# A nanobody against a plasmid stabilization protein

Target, a plasmid stabilization protein or one domain of it: MNTKTYRLTLTAEMHLKKAVRDTKERWGIAQARQYSAALLAGFQHIAENHEGFNSPHRDDLATGTGFLIHLVEHRYIAFQPYDKDTIIIIGIFHESMDMPNRLKELQHMTMHEIATIQRES

Starting nanobody, numbered sequentially: QVQLVESGGGLVQPGGSLRLSCAASRSTSRFLTAGWYRQAPGKERESVASHLLDFEPEYADSVKGRFTISRDNAKNTVYLQMNSLKPEDTAVYYCTTLFRSSGRLSWGQGTQVTVSS

The two are predicted to dock like this:
């Protein structure tokens, strides 16, 4: 039905691995599998629906970065549209983190990582 | 949509070995997760081996020490090496994978493993 999809930057993949590893260490592998599936499904939900979100931007959190933010499973998902069908997930942060500082740290890396994704195509 | 093709099943005597393969048909992304499940006649599908992200693999107690999951990212292929096979390992084996570039778990159609004298 929908051609919308997502891709993860290497940094976002590292963030996903850490979130899932922390869940595995605390709650075991079954919970970690369930949690990772929920996060990945959430990325797909963002890919399909972000243009219709009531609050698709958290500009107060993402000031000056150009990134969009959505909450999934107690994580802020930072993403950026890539083309008409694809978003790029650039970071995954616990909802209690200092988002403006974390997003600024990513700005310099994002252009390089997006170019890497393009070459993987 | 990525299609998965399982192969390597067959008939083998107890104590024998088989290597199952699960190849992705069209993906150039790395696997995020991979797993093998099995279902014997009249029984529920059970997890056999799983490889979550880059964590160490997990195995069902009934196969620990005998089965090994591995993957070759260059070939987009997941393997299950099955050693010291027993009649109770007889089942249809299914693989499942998740890729970085797709939000949906993919499942293969299954490959039959029969362990019998």
């Amino acid at each position: 039905m929908n051609t919308k999809t997502y891709r993860l930057t290497l940094t976002a993949e590292m963030h996903l691995k850490k979130a899932v590893r922390d869940t595995k260490e605390r709650w075991g592998i079954a919970q970690a599998r369930q949690y990772s599936a929920a996060l990945l499904a959430g990325f797909q939900h963002i890919a399909e629906n972000h243009e219709g979100f009531n609050s698709p931007h958290r500009d107060d959190l993402a000031t000056g970065t150009g990134f969009l933010i959505h909450l999934v499973e107690h994580r802020y998902i930072a993403f950026q549209p890539y083309d008409k069908d694809t978003i790029i997930i650039i970071g995954i942060f616990h909802e209690s983190m200092d988002m403006p500082n974390r997003l600024k740290e990513l700005q310099h890396m994002t252009m390089h990582e997006i170019a890497t994704i393009q070459r993987e195509s | 949509q990525v299609q998965l093709v399982e192969s390597g099943g067959g008939l083998v005597q107890p104590g024998g070995s088989l290597r199952l393969s699960c190849a992705a048909s069209r993906s150039t992304s790395r696997f995020l997760t991979a797993g093998w499940y099995r279902q014997a006649p009249g029984k529920e599908r059970e997890s056999v081996a799983s490889h979550l992200l880059d964590f160490e693999p997990e195995y069902a107690d009934s196969v620990k020490g005998r089965f090994t999951i591995s993957r070759d990212n260059a070939k987009n292929t997941v393997y299950l090496q099955m050693n010291s096979l027993k009649p109770e390992d007889t089942a249809v084996y299914y693989c499942t994978t998740l890729f970085r570039s797709s939000g949906r778990l993919s499942w293969g159609q299954g490959t039959q493993v029969t362990v019998s004298s």

The site spans the target's N-terminal segment, including a strand from Thr5 to Leu8, and helical surfaces running from Leu10 to Gln44, plus Glu120. All structures and binding effects here are predictions, not experimental findings. Each trial mutates the current lead, the best binder so far, and is compared with it.

## The CDR1 and CDR2 loops

Problem 1. Identify the predicted impact of Leu32Gln/Glu56Trp on binding strength.

Solution. It decreases. Neither the starting design nor this variant docks convincingly, so contacts cannot explain why.

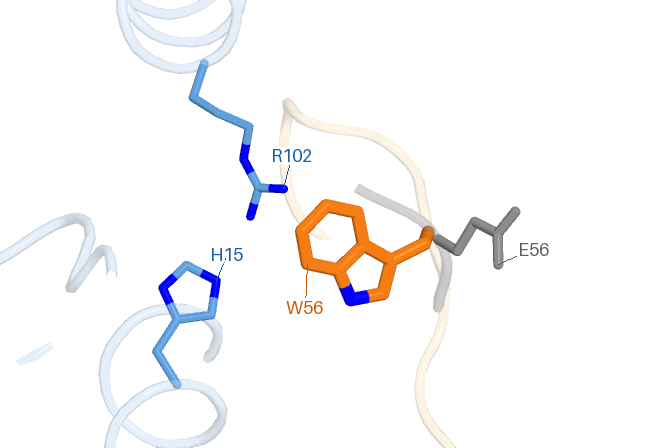
Glu56Trp with target His15 and Arg102, the old binder overlaid on the new pose (old side chain gray, new orange, target residues blue). Here and below, any dashes link polar atoms that lie close in one sampled model; the text counts only contacts that most of the models share.

Problem 2. Up, down, or flat: how does Ser29Gly/Leu52Phe affect predicted binding?

Solution. Flat. The binder's placement remains uncertain, and the starting design stays.

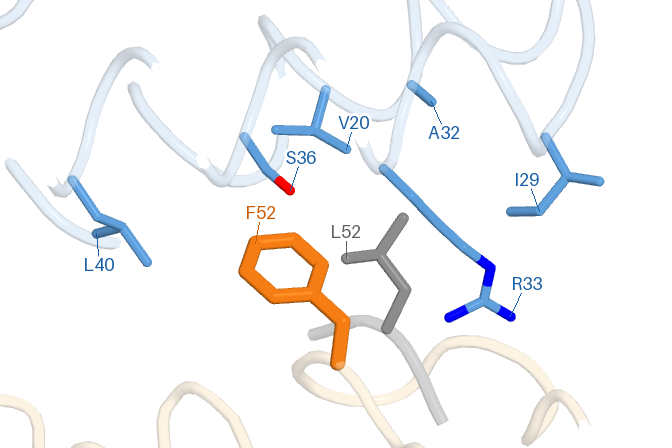
Leu52Phe with target Val20, Arg33, Ser36 and Leu40.

Problem 3. Is Phe55Leu worth pursuing for predicted binding?

Solution. Yes, it binds far better and becomes the current lead. A well-defined pose appears, with CDR2's Leu55 nestled against target Val20, Lys24, Ala32 and Arg33. Lysine and arginine have greasy stems beneath their charged tips, so this patch is partly hydrophobic, and leucine probably fits it better than a rigid ring.

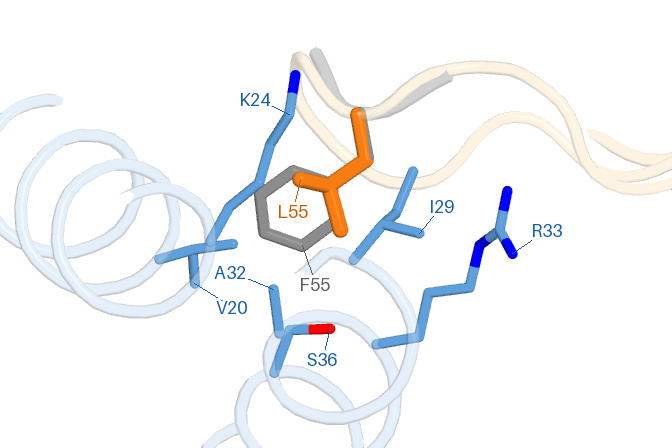
Phe55Leu with target Val20, Lys24, Ala32 and Arg33, the old binder overlaid on the new pose.

## The helical face and its surroundings

Problem 4. Identify the predicted impact of Leu55Met/Ser101Tyr on binding strength.

Solution. It decreases sharply. The pose becomes unreliable, where previously Leu55 occupied its patch and CDR3's Ser101 met target Arg7 and Glu120. Either mutation could be responsible.

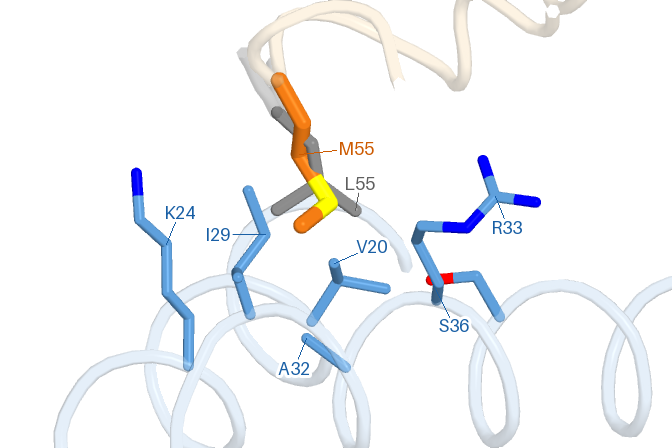
Leu55Met with target Val20, Lys24, Ala32 and Arg33.

Problem 5. Up, down, or flat: how does Leu52Ile/Ser102Phe affect predicted binding?

Solution. Up, and both are kept. Position 52 trades packing on target Ser36 for glancing contact with target Arg33, Ser36 and Leu40, while 102 remains peripheral. Binder Arg30 gains a salt bridge to target Glu13, but binder Arg100 loses one to target Glu120. These exchanges do not clearly explain the gain.

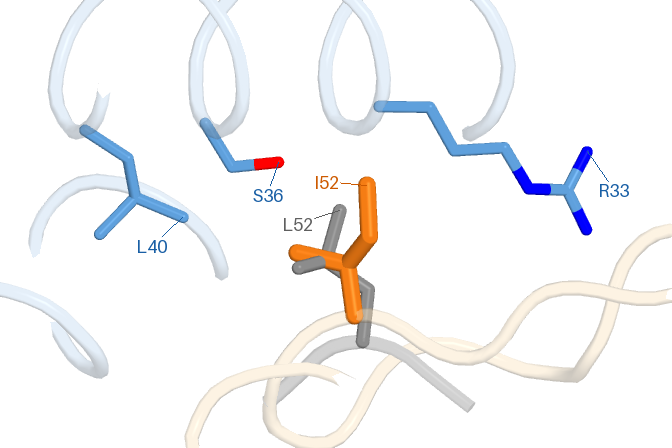
Leu52Ile with target Arg33, Ser36 and Leu40.

Problem 6. Is Asp54Tyr worth pursuing for predicted binding?

Solution. No, it binds worse. Binder Asp54 forms salt bridges with target Lys17 and Arg21, whereas tyrosine only leans on Arg21 and hydrogen-bonds to its backbone. CDR3 also shifts, gaining some contacts but releasing target Asn2 through Lys4. This basic patch seems to prefer a negative charge.

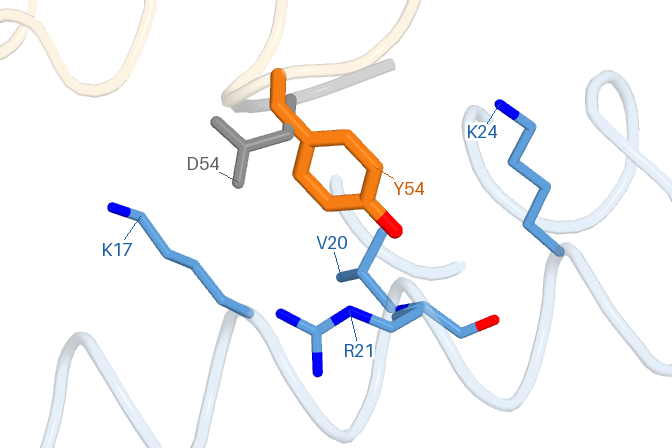
Asp54Tyr with target Lys17 and Arg21.

Problem 7. Identify the predicted impact of Leu53Tyr/Leu55Tyr on binding strength.

Solution. It decreases greatly, and the pose changes. Position 53 leaves target Leu16 and hydrogen-bonds to target Glu13, while 55 abandons target Val20, Ala32 and Arg33 for target Lys17 and Arg21. Together the rings are probably too bulky for the leucines' places.

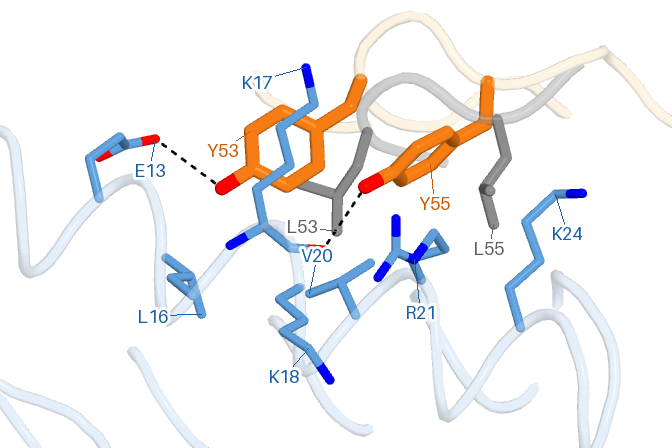
Leu53Tyr/Leu55Tyr with target Glu13, Lys17, Val20 and Arg21, the old binder overlaid on the new pose.

## CDR3 and CDR1, from Leu40 to the strand

Problem 8. Up, down, or flat: how does Leu98Ile affect predicted binding?

Solution. Up, and it is kept. Both side chains rest on target Leu40. Binder Arg104 exchanges target Thr3 and Lys4 for Thr5 and Gln44, and binder Arg30 adds packing on target Glu13. Isoleucine, branched nearer the backbone, may reposition CDR3 while preserving the hydrophobic contact.

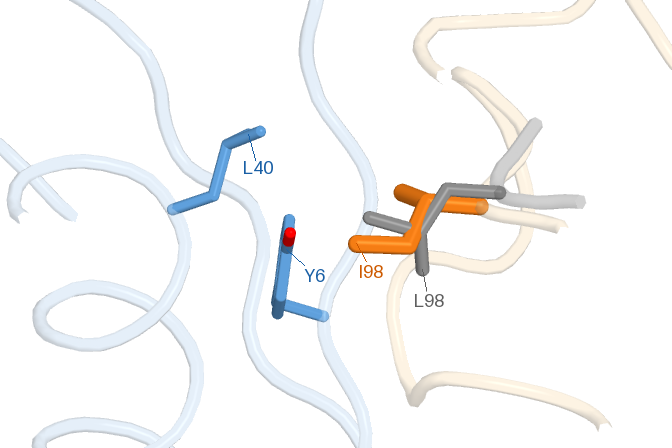
Leu98Ile with target Tyr6 and Leu40.

Problem 9. Is Arg30Ser worth pursuing for predicted binding?

Solution. Not for binding, which is essentially unchanged. A hydrogen bond replaces the salt bridge to target Glu13. Removing a positive charge beside target Lys17 may offset that loss.

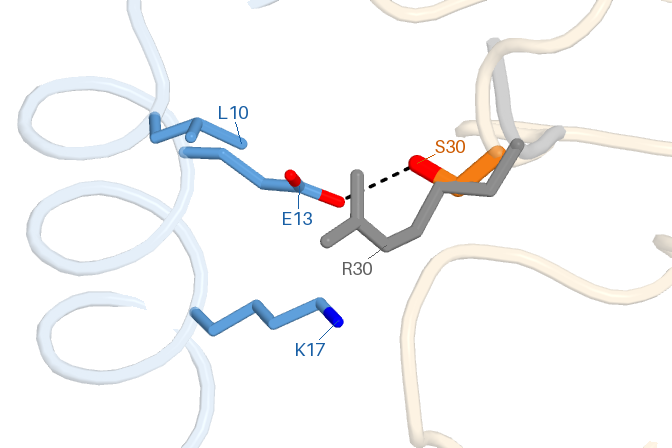
Arg30Ser with target Glu13 and Lys17.

Problem 10. Identify the predicted impact of Ser101Asn on binding strength.

Solution. It is about the same. Both small polar residues merely brush target Tyr6 and Arg7, so little is at stake.

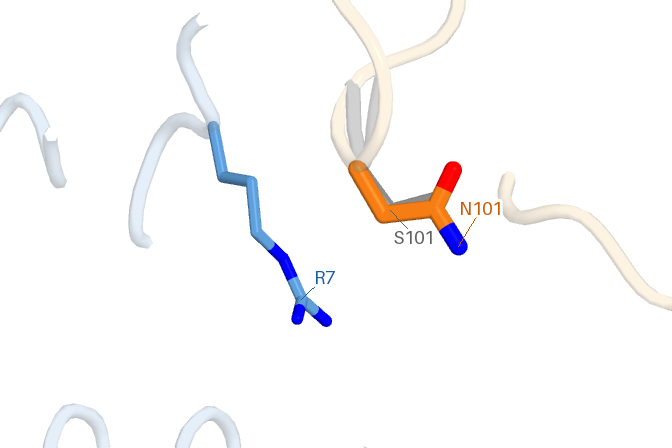
Ser101Asn with target Arg7.

Problem 11. Up, down, or flat: how does Thr33Leu/Leu105Gln affect predicted binding?

Solution. Up, and both are kept. Position 33 only grazes target Leu40 and 105 makes no lasting contact, before or after. However, binder Leu32 now packs against target Leu40, and binder Ile52 against target Ser36 and Ala37, while CDR1 loses packing on target Glu13. The benefit looks indirect and cannot be assigned to either mutation.

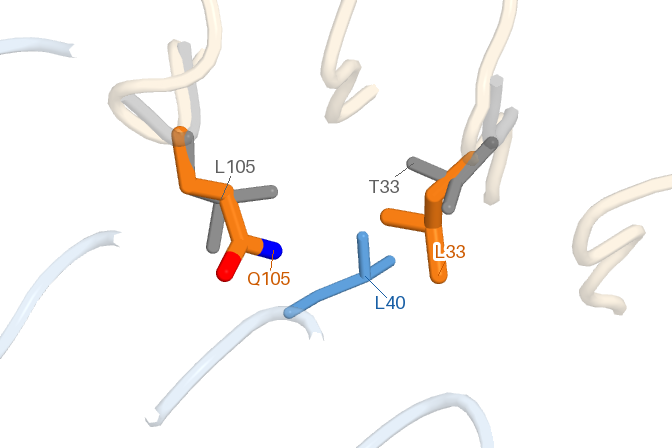
Thr33Leu/Leu105Gln with target Leu40.

Problem 12. Is Ser101Arg worth pursuing for predicted binding?

Solution. Not for binding, which holds level. A hydrogen bond from the binder backbone to target Arg7 gives way to packing between like charges, and binder Arg100 switches its salt bridge from target Glu120 to Glu113. These trades apparently balance.

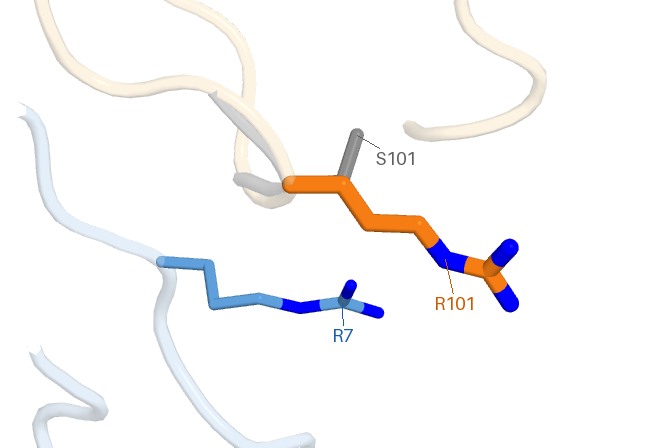
Ser101Arg with target Arg7.

## Across the helices and the strand

Problem 13. Identify the predicted impact of Leu55Ile/Ile98Tyr on binding strength.

Solution. It decreases sharply. Position 55 keeps target Val20 and gains Ile29, but loses Lys24, Ala32 and Arg33. Tyr98 leaves target Leu40 and only skims Tyr6, while binder Leu32 and Ile52 lose helical packing. The hydrophobic center seems to loosen, though this trial cannot separate the mutations.

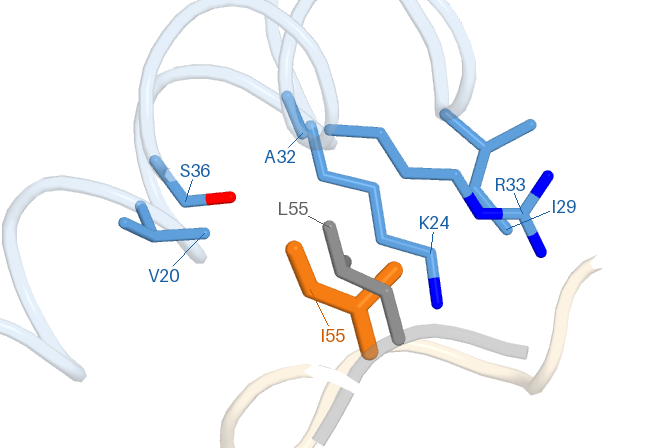
Leu55Ile with target Val20, Ile29, Ala32 and Arg33.

Problem 14. Up, down, or flat: how does Arg30Val/Arg104Tyr affect predicted binding?

Solution. Flat. Position 30 again sheds its salt bridge and nearby repulsion. Position 104 loses target Asn2 and Gln44, yet its backbone still hydrogen-bonds to target Thr5, which may matter more than its side chain.

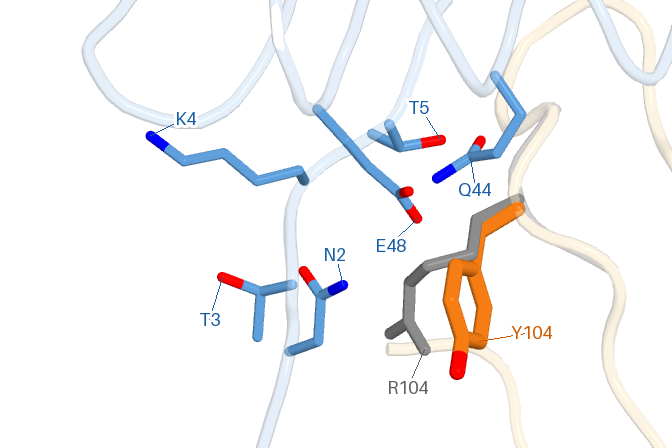
Arg104Tyr with target Asn2, Thr5 and Gln44.

Problem 15. Is Arg100Asn worth pursuing for predicted binding?

Solution. Not for binding, which is about the same. Arginine's salt bridges to target Glu13 and Glu120 vanish, as does its packing on target Leu8 and Leu10. Asparagine retains backbone pairing with Leu8 and hydrogen-bonds to Glu13. Salt bridges must compete with water and may add little here.

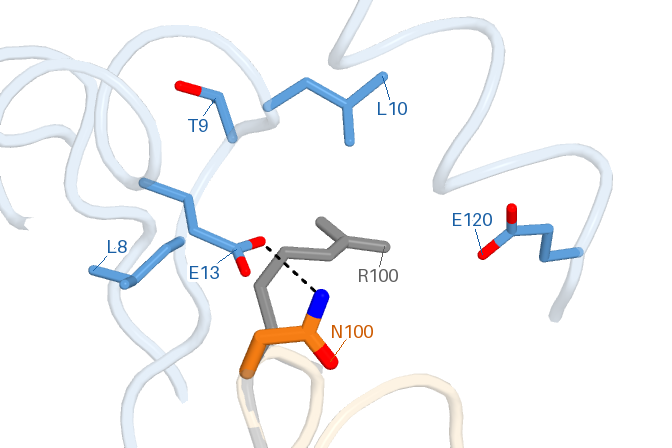
Arg100Asn with target Leu8, Glu13 and Glu120.

Problem 16. Identify the predicted impact of Ser101Leu on binding strength.

Solution. It is essentially unaffected. The binder's backbone bond to target Arg7 persists, and new packing on target Ile117 and Glu120 brings no evident benefit.

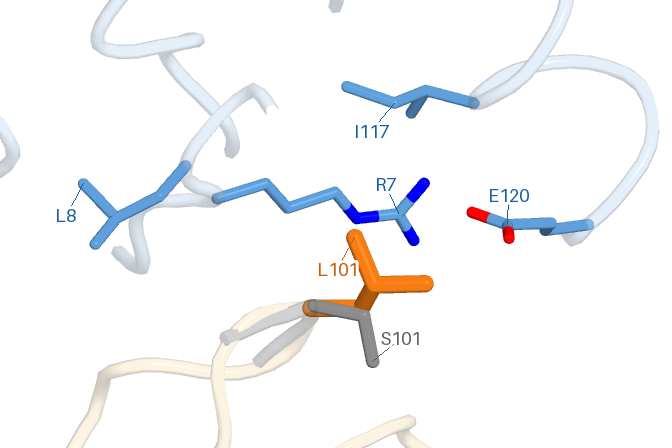
Ser101Leu with target Arg7, Ile117 and Glu120.

Problem 17. Up, down, or flat: how does Leu55Ile alone affect predicted binding?

Solution. Flat. Isoleucine keeps target Val20, Ala32 and Arg33, exchanging Lys24 for Ile29. This tolerance suggests that trial 13's loss comes from Tyr98, alone or in combination with Ile55.

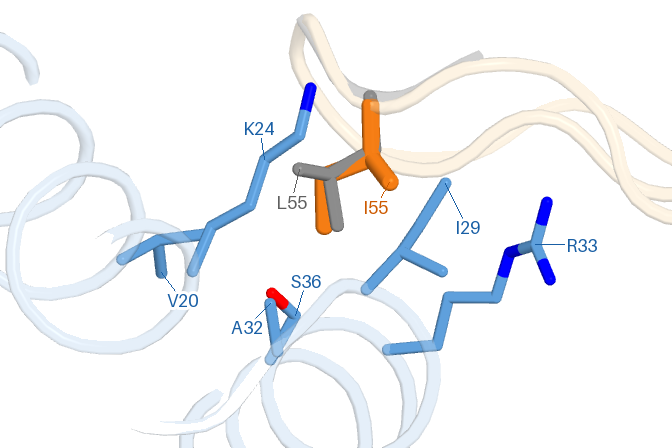
Leu55Ile with target Val20, Ile29, Ala32 and Arg33.

Problem 18. Is Leu55Arg worth pursuing for predicted binding?

Solution. No, it binds far worse, and no dependable pose remains. Arginine would bring a long, positive side chain to a hydrophobic patch flanked by target Lys24 and Arg33, a likely mismatch in both shape and charge.

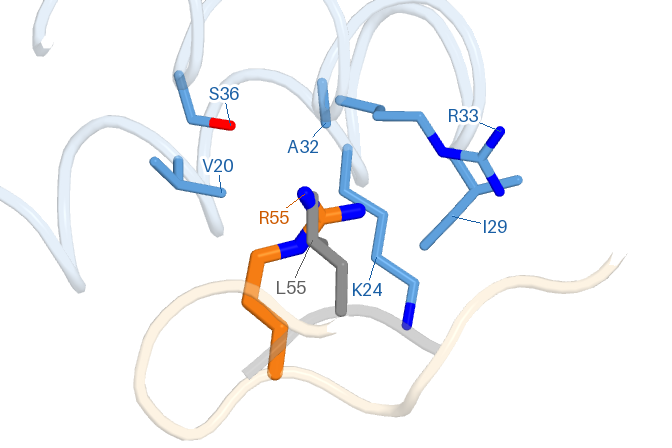
Leu55Arg with target Val20, Lys24, Ala32 and Arg33.

## What this target wants

The best design comes from trial 11 and carries Thr33Leu/Leu52Ile/Phe55Leu/Leu98Ile/Ser102Phe/Leu105Gln. It has a confidently modelled interface and is predicted to bind far better than the start.

Final nanobody: QVQLVESGGGLVQPGGSLRLSCAASRSTSRFLLAGWYRQAPGKERESVASHILDLEPEYADSVKGRFTISRDNAKNTVYLQMNSLKPEDTAVYYCTTIFRSFGRQSWGQGTQVTVSS

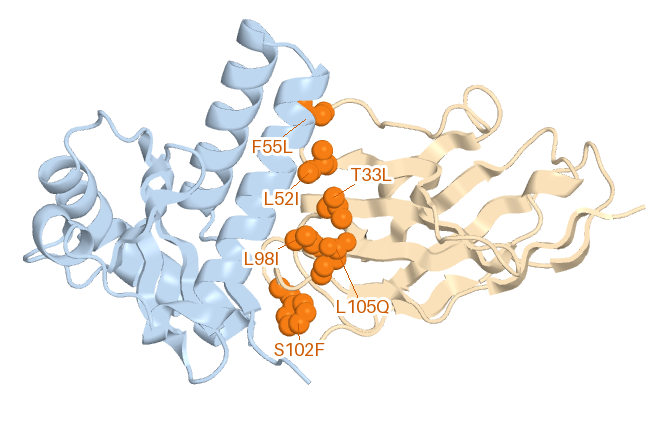
The final complex, target pale blue and binder pale orange, with side chains that differ from the start as orange spheres.

The predictions favor branched aliphatic side chains against the target's helices. Binder position 55 needs leucine or isoleucine beside target Val20 and Ala32, with binder Leu53 covering target Leu16 and Val20. Binder Leu32, Ile52 and Ile98 gather around target Leu40, and at 98 isoleucine beats leucine. Position 54 favors aspartate facing target Lys17.

Backbone hydrogen bonds attach binder residues 56 and 57 to target Arg33, and CDR3 to the target strand. Binder positions 30, 100, 101 and 104 accept varied side chains with little predicted change.

The predictions argue against phenylalanine or arginine at 55, tyrosine in place of Asp54 and, less certainly because they are tested only in pairs, tyrosines at 53, 55 and 98.